# Reading a minibinder's interface with FlgB

The target is the flagellar basal body rod protein FlgB, from the PVC group.

Target sequence: MNETLQVLDKLLDVSALRQRVLANNIANINTPGFKREDVTFRDAFKEAIESGSRQKIEAVQPEVEKDMTAPSRPDGNTVSMQDEMAAMTENGLLYTLATKLASAKYSRLHAVIKSR

Starting binder sequence: DDEDEDKEIKKQMLKDAKARKKKFKKSGKPKLEAAIAKVIEALEKADDDENIDELAYFLLLLFYIIFSA

A model of the two together, with the target as the first chain:
């Protein structure tokens, strides 16, 4: 089993989830009382990193949580169009790079198989 | 062509990672600063198949670091 492709699949899955969460925030920019959400990883990520185990790192699950640190507008809404767009751009760059690395890895594996 | 696009994406990722490192330094988050420095080092070395495997791993770490703060 190719661990690199599993890592890249994880990156694609998490970035796709985050894209939907950020889009939902933007869809609610005018919803009174709406609290923006984001994808987070908590102490499980730090424990996995300290262990040095790629298997544990791959097992870390994302959580969709309300961002309790975001400033609130007078109507209680915490969505900032500028911040959401910046996050979507950042997430899009990660997704694009992960896609290209996956394609490059598949191409190298495919070439090896055909050579025998 | 595809190699030029890959280099431009890598350059943008390096720029974003360095900007994040600077923010972590200003915020007094030295563990996050050290972790992202490892990601920057891996990005700068990504030239062959072994480096592709390392880059994928450190992209996962970078992604988690961004969302764990």
């Amino acid at each position: 089993m190719n661990e690199t492709l599993q890592v890249l699949d994880k990156l694609l899955d998490v970035s796709a989830l985050r894209q939907r969460v950020l889009a939902n925030n933007i869809a609610n920019i005018n919803t009174p009382g709406f609290k923006r959400e984001d994808v987070t990883f908590r102490d499980a990520f730090k424990e996995a990193i300290e262990s040095g185990s790629r298997q544990k790192i791959e097992a870390v699950q994302p959580e969709v949580e309300k961002d309790m640190t975001a400033p609130s507008r007078p109507d209680g809404n915490t969505v900032s169009m500028q911040d959401e767009m910046a996050a979507m751009t950042e997430n899009g760059l990660l997704y694009t790079l992960a896609t290209k690395l996956a394609s490059a890895k598949y191409s190298r594996l495919h070439a090896v198989i055909k050579s025998r | 062509d595809d190699e030029d696009e890959d280099k431009e994406i890598k350059k943008q990722m390096l720029k974003d990672a360095k900007a994040r490192k600077k923010k972590f330094k200003k915020s007094g988050k030295p563990k996050l600063e050290a972790a992202i420095a490892k990601v920057i080092e891996a990005l700068e070395k990504a030239d062959d198949d072994e480096n592709i495997d390392e880059l994928a791993y450190f992209l996962l770490l970078l992604f988690y670091i961004i969302f764990s703060a």

All structures and outcomes here are computed predictions, not laboratory measurements.

## Binder helices 3 and 1

The starting design has no reliably predicted placement on FlgB, so L61, in binder helix 3, has no assignable contacts. What does the replacement L61I do?

It scores about level with the start, which remains the running best. The placement is still uncertain, leaving no contacts to interpret.

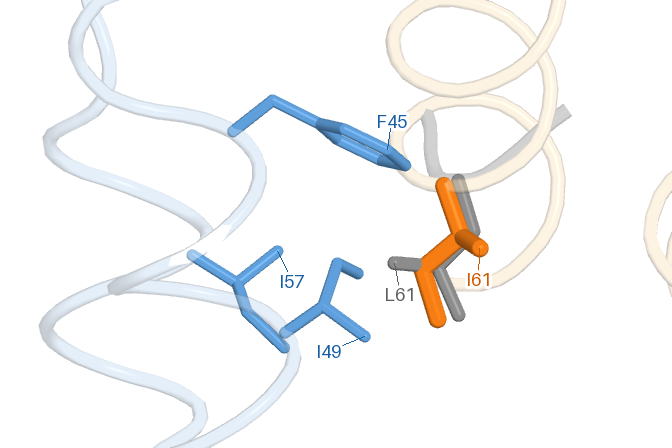
L61I near target F45, I49 and I57, with the old side chain gray, the new one orange and target residues blue. Dashes in these pictures mark polar contacts in a single prediction; the text follows the consensus of the predictions, so the two can differ.

D6, in binder helix 1, likewise has no assignable contacts. How does D6N fare?

It scores far above the start and becomes the running best. The binder now has a definite placement, though N6 only grazes target A104. Removing a negative charge from the binder's acidic N-terminus may help, but so slight a contact does not explain the gain.

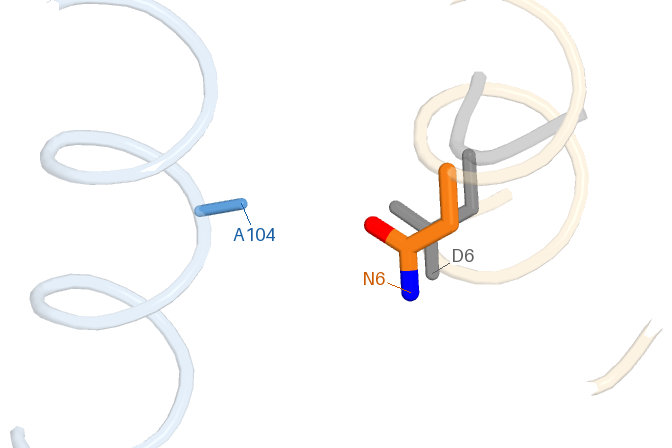
D6N beside target A104, with the old binder superimposed on the new pose.

## Along the target's helix from L93 to R108

L59, in binder helix 3, nestles among target L11, L97, A98 and L101. What follows from L59W?

The variant is predicted to bind far worse, so L59 stays. No reliable placement remains, suggesting that tryptophan is too bulky for a hydrophobic space that fits leucine.

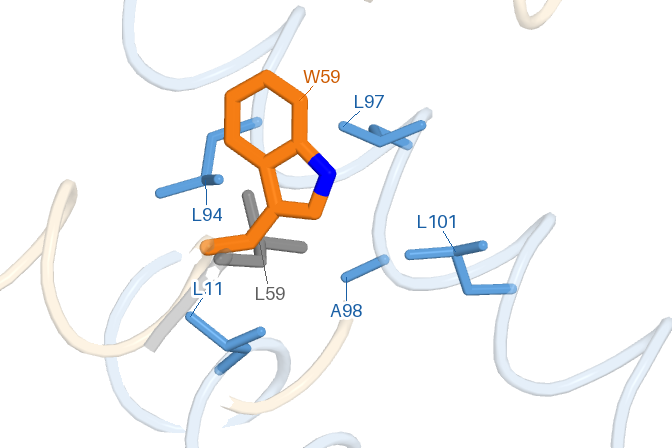
L59W with target L11, L94, L97, A98 and L101.

D16, in binder helix 1, brushes target L93 and L97. Where does D16A land?

It comes out ahead and is carried forward. A16 lightly contacts target L93; elsewhere, binder F63 gains contact with target S15, and binder R20 nears the similarly charged target R18. Alanine probably suits the neighboring leucines better than a carboxylate does, and it also favors a helix.

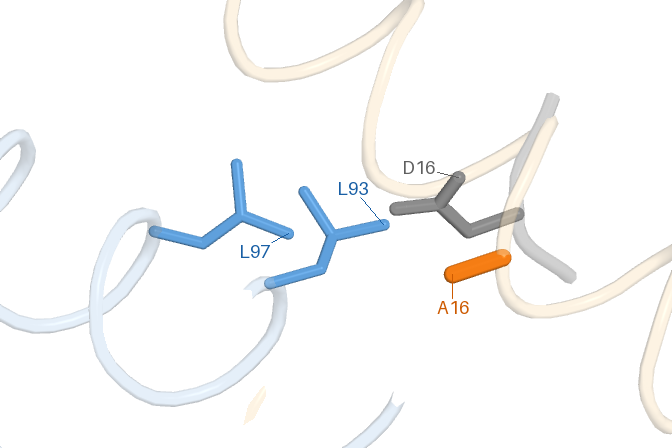
D16A with target L93 and L97.

I52, in binder helix 3, rests against target A104, K105 and R108. Does I52L make a difference?

The two designs score about the same, and I52 stays. Leucine keeps target A104 and K105 but loses R108, so the two isomers seem to serve similarly here.

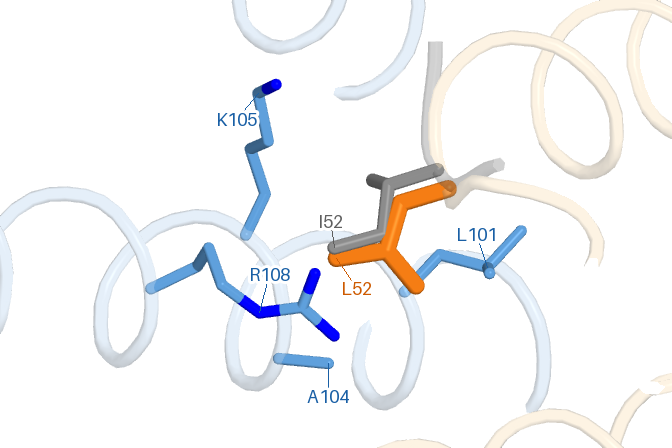
I52L with target L101, A104, K105 and R108.

## Around target T4, L8, R54 and K100

In binder helix 1, Q12 skims target L93, L97 and K100. In helix 3, E54 grazes target R54 and A56 sits against target L8. What comes of Q12F/E54D/A56D?

This round finishes far behind the running best and is dropped. F12 lies against target L97, and D54 has no consistent partner. D56 contacts target T4, L8, L101 and K105, with a hydrogen bond to T4 and a salt bridge to K105.

Binder D2 and R20 gain contacts with target R108 and E90, respectively, but binder I52 loses target A104 and binder D53 loses its hydrogen bond to target T4. Burying aspartate beside leucines may cost more than the new bonds repay, though the three effects are not separated.

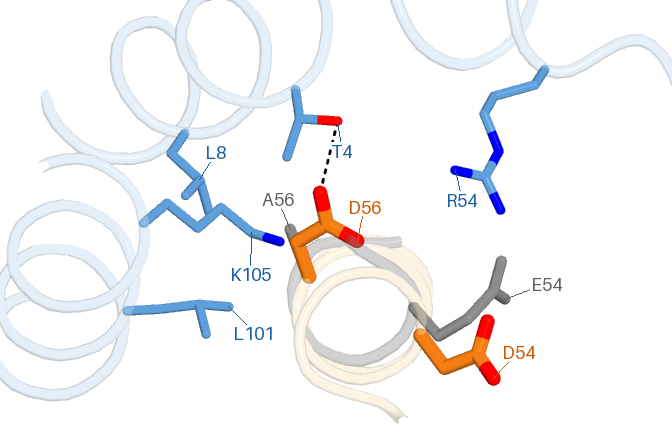
A56D and E54D with target T4, L8, R54, L101 and K105.

What about E54D alone, at the binder's light contact with target R54?

The prediction is essentially unchanged, and E54 stays. D54 still grazes target R54. This points toward Q12F, A56D or the combination as the source of the previous loss.

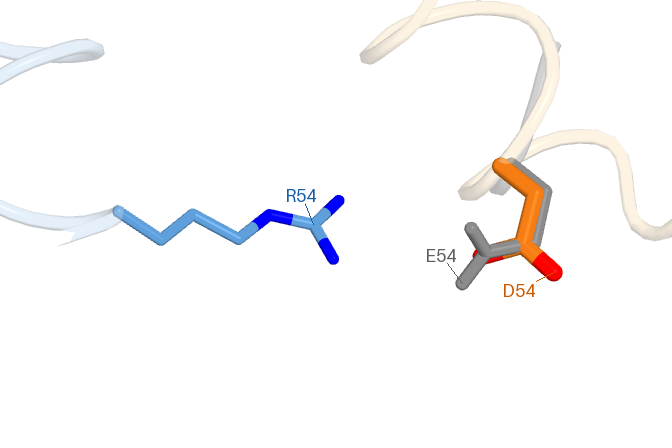
E54D with target R54.

I9, in binder helix 1, leans on target K100 and L101. How does I9V compare?

It roughly ties the running best and is not kept. Valine reaches both residues, apparently covering enough surface with one carbon fewer.

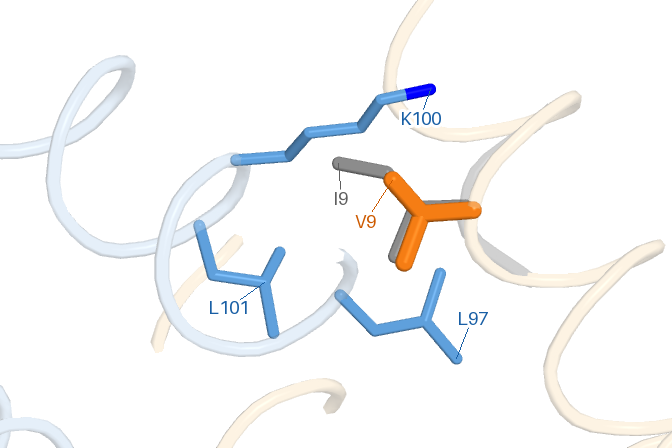
I9V with target L97, K100 and L101.

## Around target E90, F41 and L11

In binder helix 1, R20 forms a salt bridge with target E90 but lies near target R18, while S27 has no consistent partner. In helix 3, I66 contacts target L94. Binder F67 contacts target V14, R18, V39 and F41, sharing a backbone hydrogen bond with F41. What does R20I/S27Q/I66V/F67Y do?

It is predicted to bind better, and all four replacements enter the running best. I20 rests on target E90, which now pairs with binder K23. Q27 still lacks a partner, and V66 keeps target L94. Y67 retains the ring's four neighbors, with a backbone hydrogen bond to target T40 and a hydrogen bond to target N91.

Relieving repulsion between the arginines and adding tyrosine's hydroxyl are both plausible reasons, but neither is isolated.

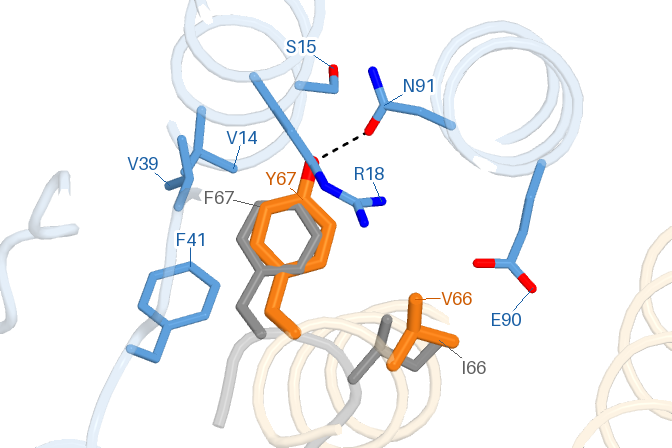
F67Y and I66V with target V14, S15, R18, V39, F41, E90 and N91.

L60, in binder helix 3, lies against target V7 and L11. What is the effect of L60K?

It scores about even, so L60 stays. K60 keeps only target V7. Lysine's long hydrocarbon stem may partly stand in for leucine.

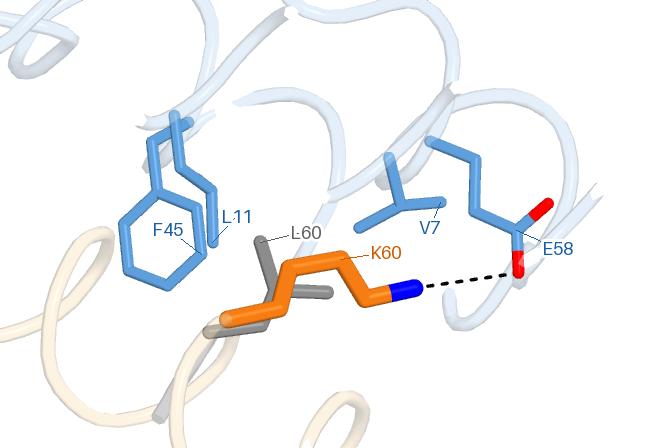
L60K with target V7, L11, F45 and E58.

In binder helix 1, Q12 hydrogen-bonds to target K100 and K23 forms a salt bridge with target E90. Binder loop residue N51 has no regular contact, and binder L60 touches target V7 and L11. How does Q12D/K23S/N51L/L60K fare?

Neither ahead nor behind, it leaves the running best in place. D12 forms a salt bridge with target K100, while binder S23 and Q27 hydrogen-bond to target E90. L51 finds no partner, and K60 touches target L11. These polar contacts appear to be exchangeable.

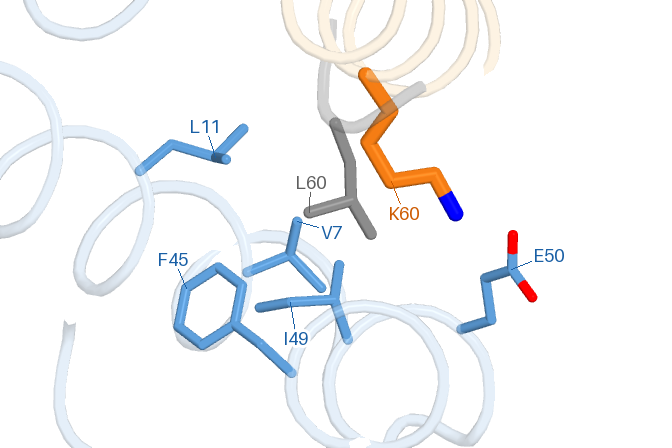
L60K with target V7, L11, F45, I49 and E50.

In binder helix 1, A16 brushes target L97 and I20 contacts target E90. In helix 3, D53 hydrogen-bonds to target T4 and pairs with target K105. Binder Y67 sits among target V14, R18, V39 and F41, bonding to T40 and N91. What happens with A16S/I20R/D53E/Y67D?

The variant scores far below the running best and is discarded. It cannot be placed reliably. Trading a large aromatic ring for a short, charged side chain is a likely cause, though the other replacements may contribute.

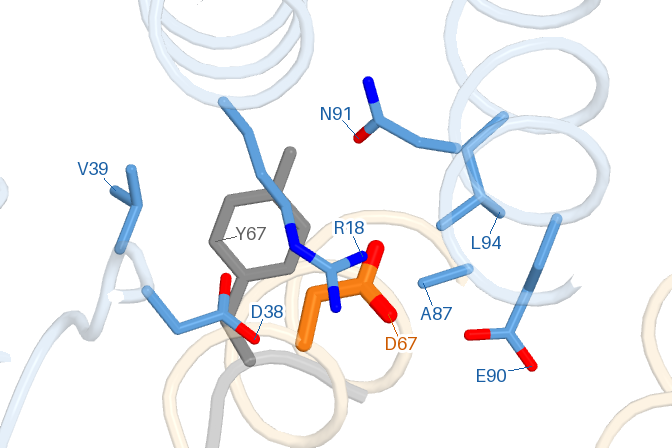
Y67D with target R18, D38, V39, A87, E90, N91 and L94, the variant superimposed on the earlier design's pose.

Binder I9 contacts target K100 and L101. In binder helix 3, F63 lies against target L11, V14, S15 and L94, and Y64 against target F41 and F45. Where does I9M/F63N/Y64E land?

It comes out far behind and is not kept. The binder has no dependable placement, probably because two rings facing hydrophobic surface have become polar or charged side chains. Each replacement's share is unknown.

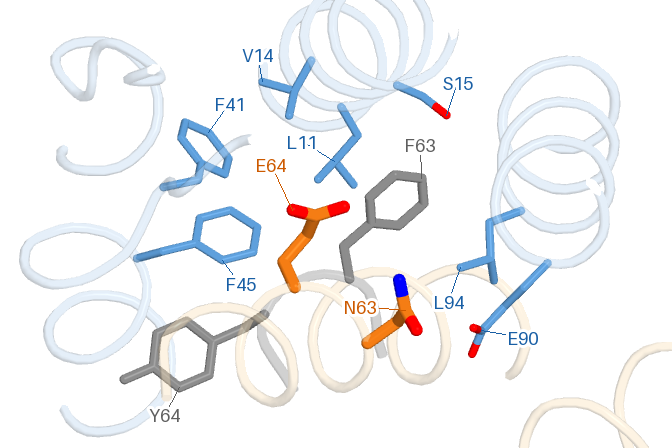
Y64E and F63N with target L11, V14, S15, F41, F45, E90 and L94.

## The target surface from L97 to K105

In binder helix 1, M13 rests on target L97 and K23 pairs with target E90. In helix 3, I52 contacts target A104 and K105. What does M13Q/K23R/I52Y bring?

Predicted binding is far worse, and the running best stands. The binder shifts: Q13 contacts target L101 and hydrogen-bonds to the backbone of target K100. R23 contacts target T89 and bonds to the backbone of target A86, while Y52 meets target T4 and K105.

Binder A16, A17 and I20 move onto target K100, L97 and L93, respectively. Binder I9 loses both partners, and I20 leaves target E90. Helix 1 seems to slide into a poorer fit, though no single replacement can be blamed.

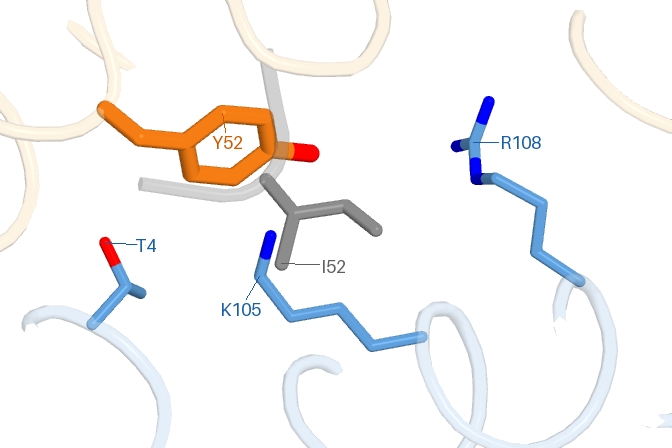
I52Y with target T4, K105 and R108, the old binder superimposed on the new pose.

Binder I9 touches target K100 and L101, binder M13 touches target L97, and A42 in binder helix 2 has no regular contact. How does I9L/M13F/A42K compare?

It scores about the same and is set aside. L9 and F13 keep the old partners, and K42 has none. Binder D2 and E5 gain salt bridges to target R108 without evident benefit. The hydrophobic swaps probably just preserve the fit.

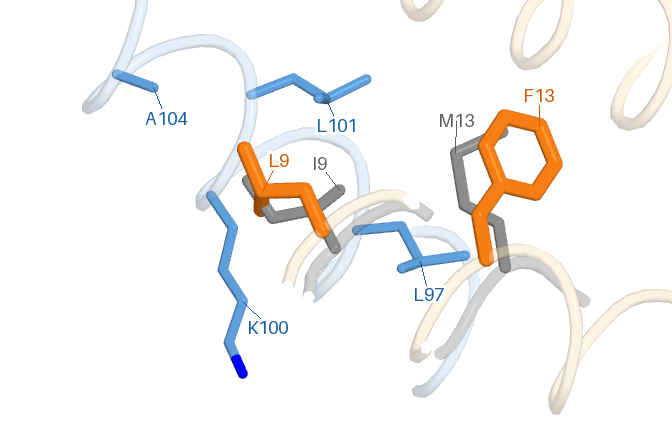
I9L and M13F with target L97, K100, L101 and A104.

And M13F alone, where the binder's methionine meets target L97?

The prediction holds level, so M13 stays. F13 covers the same leucine, suggesting that either hydrophobic side chain serves. Binder D2 and E54 gain salt bridges to target R108 and R54, respectively, and binder L62 reaches target L94.

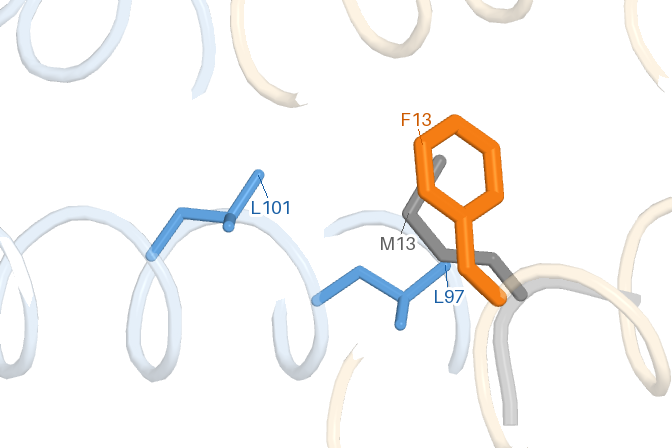
M13F with target L97 and L101.

## The target patches at L8 and F45

Binder I9 leans on target K100 and L101. In binder helix 3, A56 touches target L8, and Y64 touches target F41 and F45. What comes of I9L/A56I/Y64M?

It scores above the running best and takes its place. L9 keeps the same partners, I56 reaches target T4, V7, L8 and L101, and M64 spans target F41, F45, I57 and V60. Binder D2 also settles against target R108, with a salt bridge and a backbone hydrogen bond.

The larger isoleucine and flexible methionine may fill these hydrophobic patches more completely. I9L also appeared in a level round, which hints that A56I or Y64M matters more, but neither is tested alone.

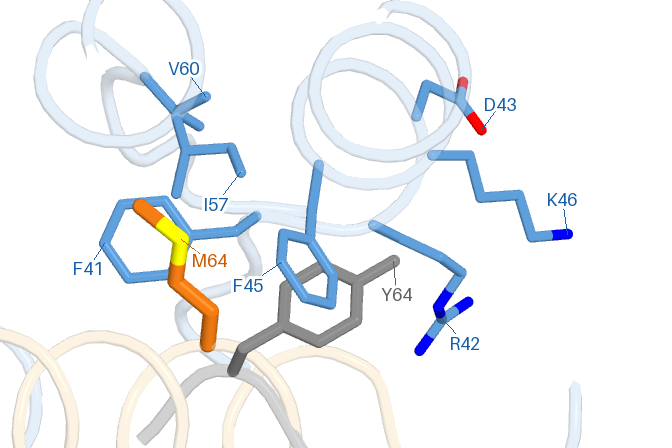
Y64M with target F41, R42, D43, F45, K46, I57 and V60.

## The whole interface

The overall best carries D6N/I9L/D16A/R20I/S27Q/A56I/Y64M/I66V/F67Y. It has a confidently modelled interface and is predicted to bind far better than the start.

Final binder sequence: DDEDENKELKKQMLKAAKAIKKKFKKQGKPKLEAAIAKVIEALEKADDDENIDELIYFLLLLFMIVYSA

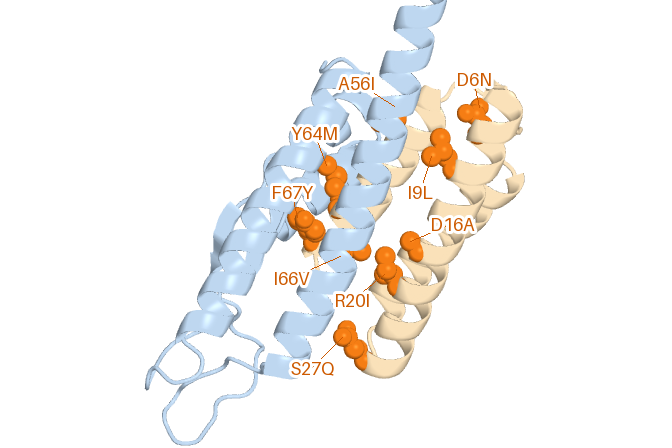
The final complex, with the target pale blue, the binder pale orange and side chains that differ from the start as orange spheres.

The predictions favor a long hydrophobic face on binder helix 3. Aliphatic side chains at 52, 56 and 59 cover the region around target L8, L11, L101 and A104. Binder F63 meets target V14 and L94, binder M64 covers the patch around target F45, and an aromatic ring at binder position 67 sits by target R18 and F41.

On binder helix 1, they favor asparagine at 6 and alanine at 16 over aspartate, the only gains traced to single replacements. Hydrophobic side chains suit 9 and 13, and the best design has an uncharged residue at 20, where arginine lay near target R18. Polar partners for target E90, K100 and R108 are accommodated, but extra salt bridges do not reliably improve the prediction.

The clearest thing to avoid is tryptophan at binder position 59. Less certainly, because they come in combinations, the predictions disfavor aspartate at 56, polar or acidic replacements for the rings at 63, 64 and 67, and the set M13Q/K23R/I52Y.